# Tracing a nanobody's interface with an ACT domain-containing protein

An aspartate on a helix of the target, an ACT domain-containing protein from the Bacteroidota/Chlorobiota group, stood out for hydrogen bonding to the backbone of separate nanobody loops. Every structure and binding outcome here was computed, and none was measured.

Target sequence: MNLRESMLCITFSRDVHWIGDVFRKRHPMAHKLTLQLLNETFTINKLPQFAEIPSILSNGEMCFISRTDEELSIVCPDFMAPNNVQQELGWRCLKVEGTVKLQEVGVLASILQPLSEAGVPVFTVSTFNTDYVFVMDEHLVNVVHALQKAGHQFHKEE

Starting nanobody: QVQLVESGGGLVQPGGSLRLSCAASGRSFSALGMNWVRQPPGKGLEWVSGISHDGSTKTYADSVEGRFTIIRDNDKKMVYLQMTSLKTEDTAVYYCAKGAVIPFVELLDYEGQGTQVTVSS

Folding the sequences together gives this model.
């Protein structure tokens, strides 16, 4: 759909017909996913860019480590979180169950769109295999409702 | 690792009162919702009550609404269940569980040994 379908040389109309046509056609979300609510509570940590990665993170427990030219960002279970760093507490994790092919279009968007419409802040991590969506525990009921309404299903392991 | 330790159970007559306690550890306690669940003899787990991280929202199963009150103290990392007007069907092992209430999804998990409540005449 093109934003400009027609233009009438009318000097005073702000709500021309083509503006309405541009905004009414949206693609439906294509994906119906199974989301796994992980048991762990996660902490999101900011360390200096050159910081050494804490050795506890090598224990085989799930964690996410991102080093950029500005920070070392670590998402990990609470018990592994370093002390005395800038932290965000109380995050829960939804994992897209199965393997998401790298060429798949709209998988993460199918999760984020309903959550955005519900006003829920998110933190996301994509890996080779799949997507992880982090939400604050206080929003979890709204998250589950919004994603079920969008056609997604939930599974909790253990 | 978060640990949850329940206490305060006991033997009580129908119509009696008890207050259960849950001592929690871990850095995220004040950012998490908390729940009580129970396991009656020979039955599966059932959700009893939940409380939001700041205590502003409290929810109850229909079977206990009006009789039980959930309370939290974030400074002491404690959750309580004040039980009144107890009935024999309230007999169960009670556990506290971390995480927000999700009534449509059976995602509650507990880690403690629980505390036994026995209501009998």
């Amino acid at each position: 759909m093109n934003l400009r379908e027609s233009m009438l040389c009318i000097t005073f109309s702000r709500d021309v017909h083509w503006i309405g046509d541009v905004f009414r056609k949206r693609h439906p979300m294509a994906h119906k996913l199974t989301l796994q609510l992980l048991n762990e509570t996660f902490t999101i940590n900011k360390l200096p860019q050159f910081a050494e990665i804490p050795s506890i993170l090598s224990n085989g427990e799930m964690c996410f480590i991102s080093r950029t030219d500005e920070e070392l960002s670590i998402v990990c279970p609470d018990f592994m979180a370093p002390n005395n760093v800038q932290q965000e507490l109380g995050w829960r994790c939804l994992k897209v169950e199965g393997t998401v092919k790298l060429q798949e279009v709209g998988v993460l968007a199918s999760i984020l769109q309903p959550l955005s419409e519900a006003g829920v802040p998110v933190f996301t991590v994509s890996t080779f295999n799949t997507d992880y969506v982090f939400v604050m525990d206080e929003h979890l009921v709204n998250v589950v409702h919004a994603l079920q309404k969008a056609g997604h299903q939930f599974h909790k392991e253990e | 690792q978060v640990q949850l330790v329940e206490s305060g159970g006991g033997l009580v007559q129908p119509g009696g009162s008890l207050r259960l306690s849950c001592a929690a550890s871990g850095r995220s306690f004040s950012a998490l919702g908390m729940n009580w669940v129970r396991q009656p003899p020979g039955k599966g787990l059932e959700w009893v009550s939940g409380i939001s991280h700041d205590g502003s929202t409290k929810t109850y199963a229909d079977s206990v609404e009006g009789r039980f009150t959930i309370i939290r103290d974030n400074d002491k990392k404690m959750v309580y269940l004040q039980m009144t007007s107890l009935k024999t069907e309230d007999t169960a092992v009670y556990y506290c569980a971390k995480g927000a209430v999700i009534p449509f999804v059976e995602l509650l998990d507990y880690e403690g040994q629980g505390t036994q409540v026995t209501v009998s005449s």

Numbering runs sequentially along each chain, without an antibody scheme. That aspartate, target D137, bonded to binder G33 and A100. Elsewhere, binder R27 reached target D78 and the following loop, while binder I102 lay against hydrophobic target L140 and V144. This design was the first running best.

## 1. G99Y, A100E, D109S

Binder A100, besides its backbone bond, packed against target L140. Binder G99 grazed target R92 and D137, and binder D109 grazed target N39 and K156.

These changes were expected to weaken the complex greatly and were dropped. No reliable pose emerged, but larger side chains at 99 and 100 may have crowded target D137.

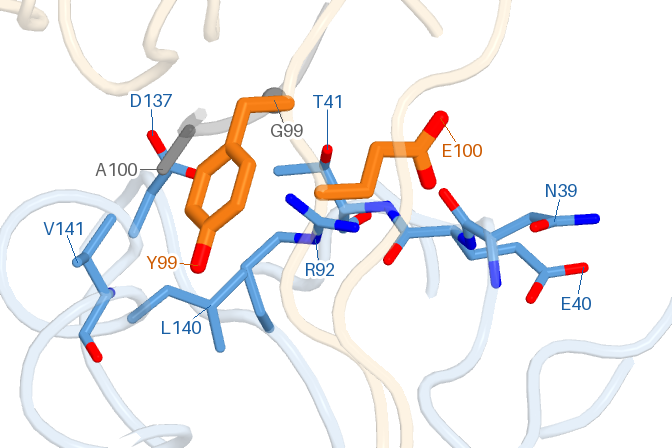
A100E and G99Y overlaid on the earlier pose near target R92, D137 and L140, with old side chains gray, new ones orange and target residues blue. These views use one predicted model apiece and draw its polar contacts as dashes; a bond that most other predictions lack is treated as absent in the text.

## 2. A100Y, V105L, L108S

Binder A100 sat against target D137 and L140. Binder V105 brushed target V144, Q148 and F154, and binder L108 brushed target K156.

The mutant was predicted to grip far less firmly than the running best and was discarded. It could not be placed confidently. Tyrosine may have been too bulky, though its effect was not isolated.

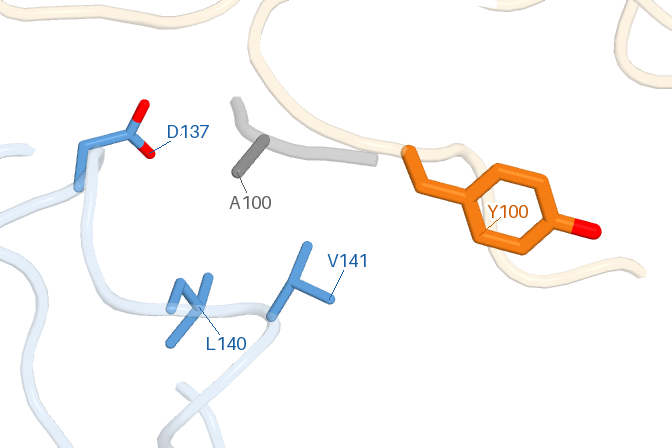
A100Y overlaid on the earlier pose beside target D137, L140 and V141.

## 3. A31T, L32Y, F104I

Binder A31 rested on target L89, and binder L32 on target T41 and D137. Binder F104 scarcely reached target Q148.

Under these changes, predicted affinity fell steeply, so the starting design stayed. The pose was uncertain; enlarging adjacent residues 31 and 32 possibly spoiled a close fit.

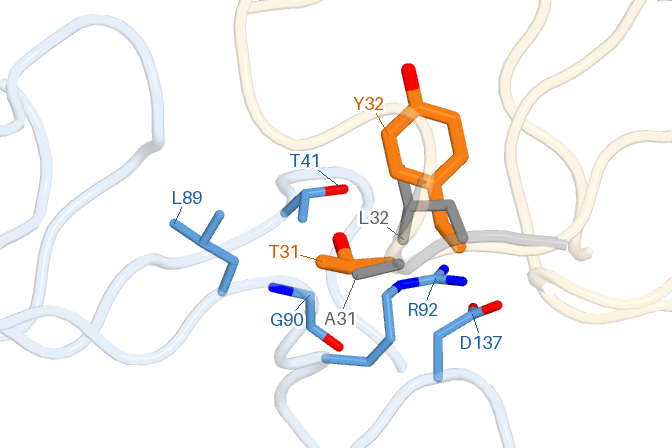
L32Y and A31T overlaid on the earlier pose near target T41, L89 and D137.

## 4. L32H, G99H

Binder L32 packed against target T41 and D137, while binder G99 lightly touched target R92 and D137.

This mutant was modelled to bind far worse and was set aside, with no dependable pose. Rigid, polar rings may have fitted poorly where leucine and tiny glycine had been.

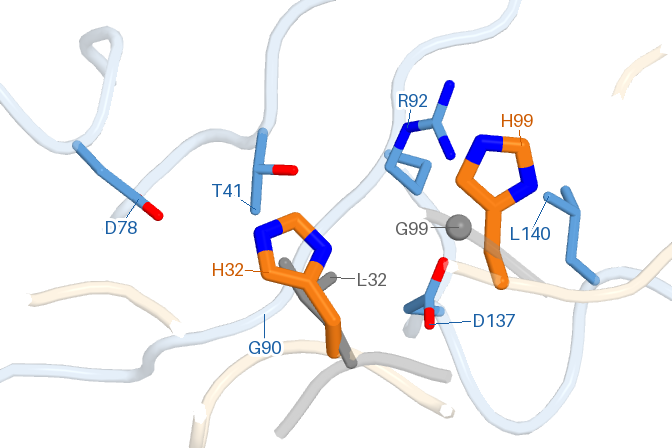
L32H and G99H with target T41, R92 and D137.

## 5. G99R, L107F

Binder G99 skimmed target R92 and D137, and binder L107 leaned on target L37 and K156.

Incorporating both was predicted to reduce affinity sharply, and the running best stood. No convincing pose was found. Arginine could have crowded the interface or been repelled by target R92, which is also positive.

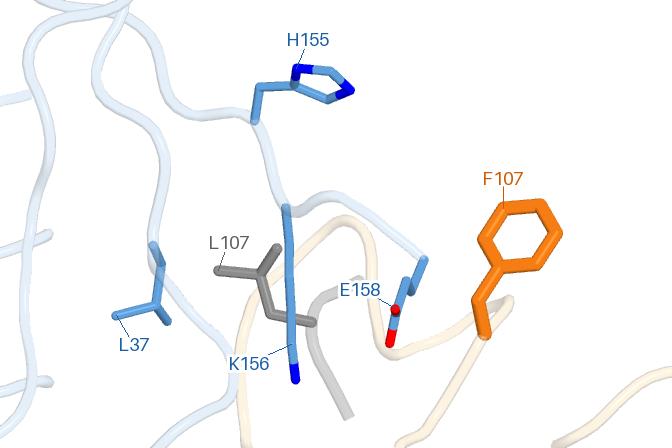
L107F overlaid on the earlier pose near target L37 and K156.

## 6. A100G, L107Y

Binder A100 contacted target D137 and L140, and binder L107 contacted target L37 and K156.

Computed affinity worsened greatly, and neither change was kept. The pose was unresolved. Glycine may have cost packing and loosened the loop, or tyrosine's hydroxyl may have been hard to accommodate.

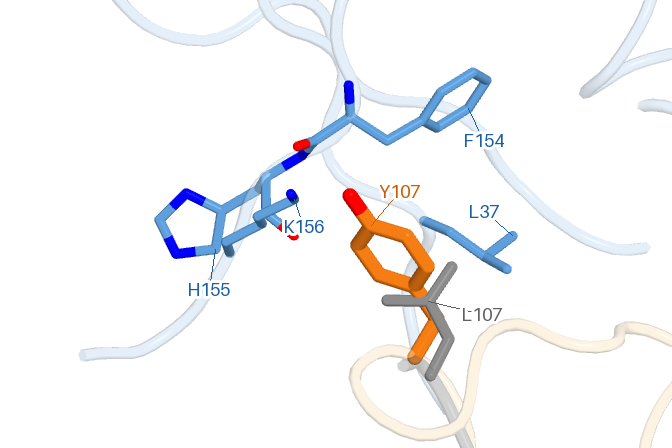
L107Y with target L37, F154 and K156.

## 7. H53A, V101P

Binder H53 packed against and hydrogen bonded to target E138. Binder V101 only grazed target V141.

The pair was expected to weaken the complex severely and was dropped. No trustworthy pose remained. Alanine cannot make histidine's side-chain bond, and proline restricts the backbone, so either could have contributed.

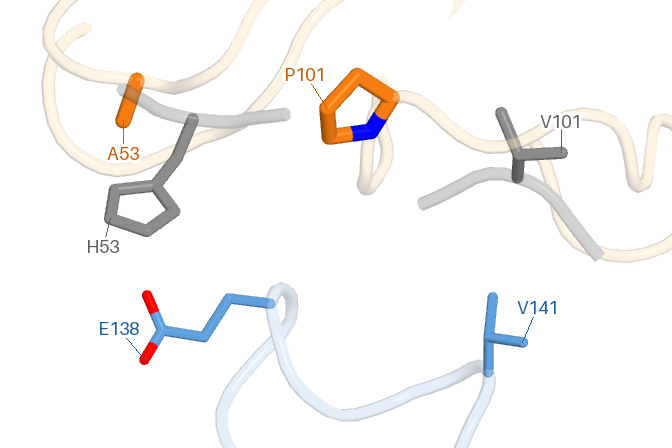
H53A and V101P with target E138 and V141.

## 8. A31N, V105F

Binder A31 lay on target L89, while binder V105 had marginal contact with target V144, Q148 and F154.

The resulting binder was predicted to hold much less firmly than the running best, which remained. Without a reliable pose the cause was unclear, though polar asparagine may have suited target L89 poorly.

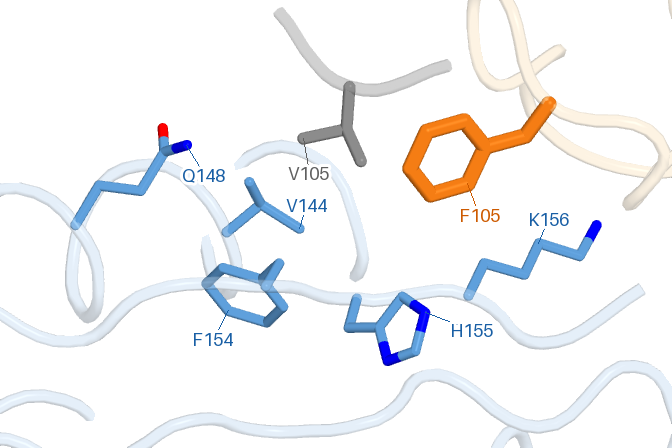
V105F overlaid on the earlier pose near target V144, Q148 and F154.

## 9. L32I, V101L, L107F

Binder L32 packed against target T41 and D137, binder V101 brushed target V141, and binder L107 met target L37 and K156.

Under these changes, predicted affinity went up, and all three entered the running best. Binder I32 kept target D137, binder L101 reached target L140, and binder F107 lay against target F154 and K156. Binder S28 and F104 gained packing on target T41 and V141, respectively, while binder I102 lost target L140 and V144.

Slightly larger hydrophobic residues plausibly filled the surface better, although no single change could be credited. L107F had also appeared in mutant 5, pointing suspicion there toward G99R.

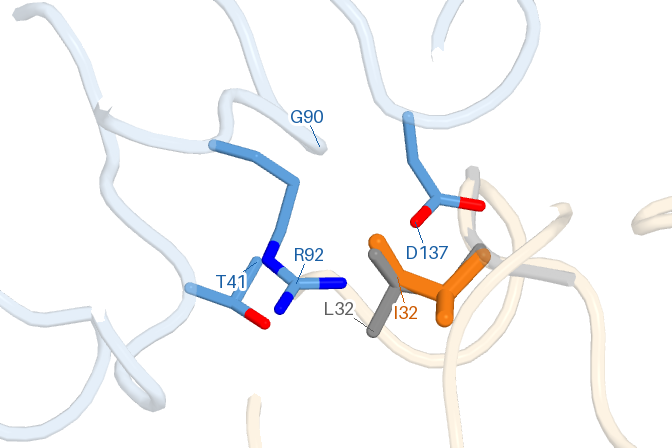
L32I with target T41, R92 and D137.

## 10. I102G, D109V

In the running best, binder I102 barely reached target V141. Binder D109 packed against target N39 and formed a salt bridge with target K156.

This mutant was modelled to bind far better and became the running best. Binder G102 made no steady contact, and binder V109 kept target N39 without the salt bridge. Binder H53 gained packing on target E138, while binder K98 lost a hydrogen bond to the backbone of target N39.

These contacts did not explain so large a gain. Glycine's flexibility perhaps let the loop settle more comfortably, but the changes were never separated.

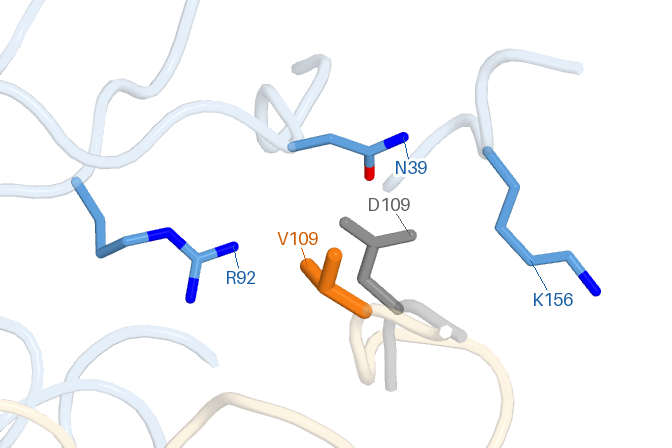
D109V with target N39, R92 and K156.

## 11. A100H, L101R

Binder A100 now packed against target D137 and E138, and its backbone bonded to D137 and the backbone of target V141. Binder L101 covered target L140 and V144.

Incorporating these changes was predicted to cut affinity heavily, so they were dropped. Binder H100 retained its contacts with target D137 and E138 and packed against V141, but lost the backbone bond there. Binder R101 merely grazed target V141, and binder H53 stopped packing on target E138. Histidine may have displaced the loop, while charged arginine probably suited the hydrophobic patch poorly.

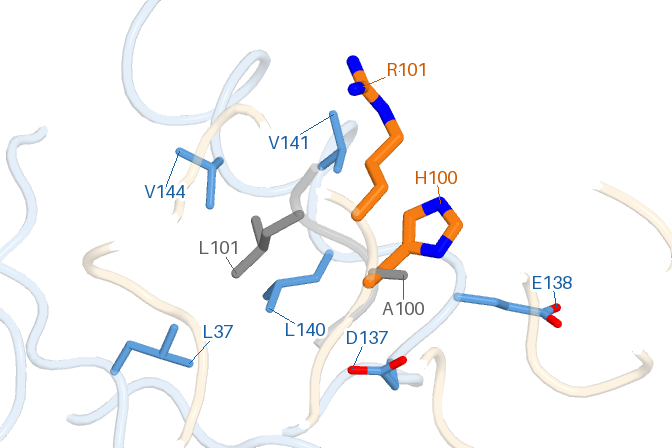
A100H and L101R with target D137, E138, L140, V141 and V144.

## 12. L101D, E106S

Binder L101 rested on target L140 and V144, and binder E106 lightly touched target K156.

Computed affinity worsened markedly, leaving the running best in place. No pose was dependable. Aspartate is short and costly to strip of water, which likely made it a poor partner for those nonpolar residues.

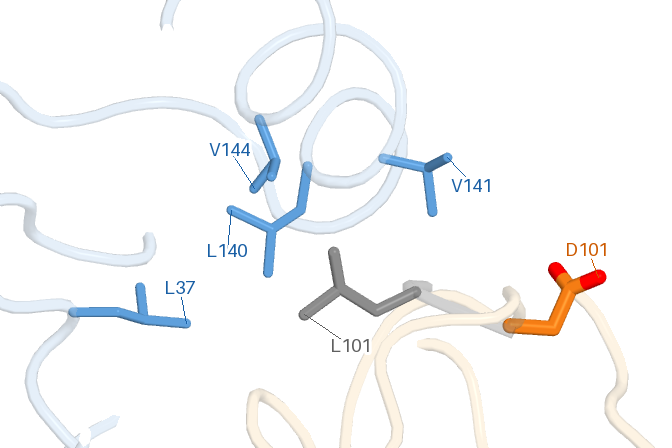
L101D with target L140, V141 and V144.

## 13. G33D, A100W, E106D

Binder G33 and A100 both bonded through their backbones to target D137, and A100 also engaged target E138 and V141. Binder E106 skimmed target K156.

The changes were expected to leave a much weaker complex and were discarded. The binder could not be positioned reliably. Charge repulsion between binder D33 and target D137, or crowding by tryptophan, seemed plausible.

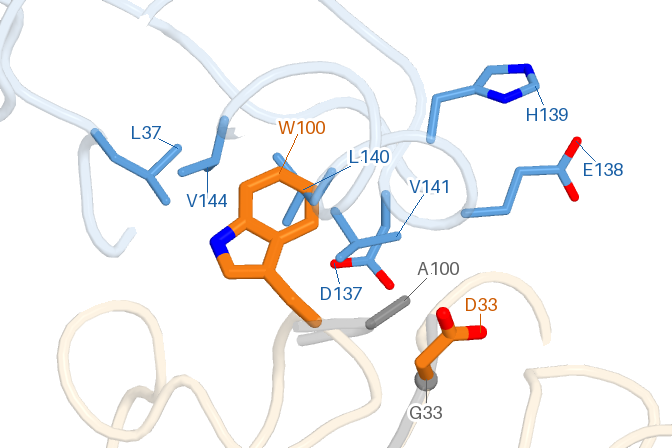
A100W and G33D overlaid on the earlier pose near target D137, E138 and V141.

## 14. L101M, E106Y

Binder L101 packed against target L140 and V144, while binder E106 hardly contacted target K156.

The mutant's predicted grip was far weaker than that of the running best, which was retained. No clear pose offered an explanation. Methionine is hydrophobic too, so leucine's branched shape may have mattered, or tyrosine may have disturbed the loop.

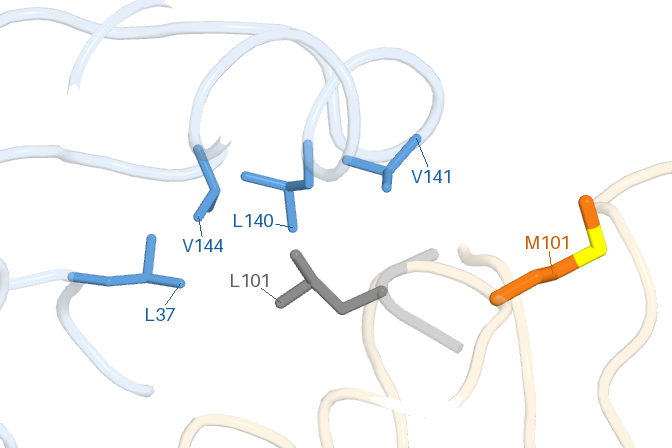
L101M overlaid on the earlier pose near target L140 and V144.

## 15. R27L, A31T, F107S

Binder R27 hydrogen bonded to target N83 and Q87 and the backbones of target D78, A81 and P82, also packing against D78, A81 and L89. Binder A31 touched target L89, and binder F107 met target F154 and K156.

Under these changes, predicted affinity dropped steeply, and none was kept. No credible pose emerged. Leucine cannot reproduce arginine's hydrogen bonds, a likely cost, although the other changes could also have contributed.

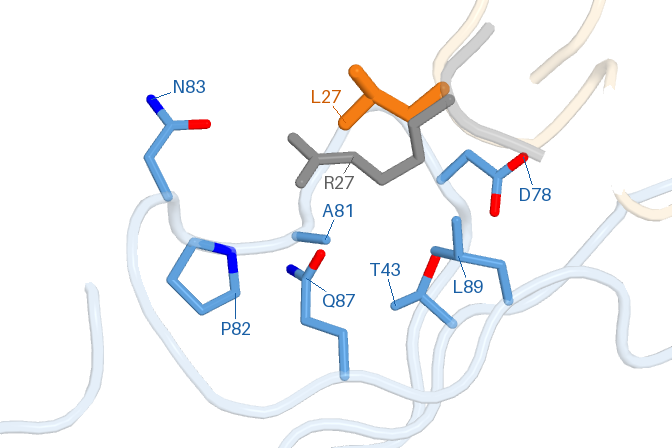
R27L overlaid on the earlier pose near target D78, A81, P82, N83 and Q87.

## What the target wants from a binder

The best design overall was mutant 10, carrying L32I, V101L, I102G, L107F and D109V. It was predicted to bind far better than the start, with moderate confidence in its interface.

Final sequence: QVQLVESGGGLVQPGGSLRLSCAASGRSFSAIGMNWVRQPPGKGLEWVSGISHDGSTKTYADSVEGRFTIIRDNDKKMVYLQMTSLKTEDTAVYYCAKGALGPFVEFLVYEGQGTQVTVSS

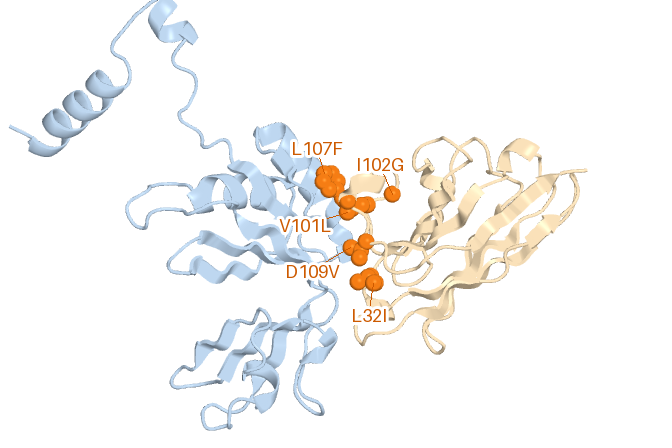
The whole final complex, with the target pale blue, the binder pale orange and side chains differing from the start as orange spheres.

The predictions favored keeping the polar anchors: binder R27 at the target stretch from D78 to Q87, binder S28 at target D78 and G90, and binder H53 at target E138. They also favored small residues at binder 31, 33, 99 and 100, with the backbones of G33 and A100 bonding to target D137. Every mutant replacing A100 fared far worse, even with glycine.

Around those anchors, the favored design used hydrophobic side chains: binder L101 and F104 on the target helix spanning L140 to H145, binder F107 on target F154 and K156, binder I32 against target D137, and binder V109 against target N39. It had glycine at binder 102.

The predictions argued against bulk or charge at binder 33, 99 and 100, rings at 32, and charge at 101. Because every mutant combined changes, each preference remains an inference.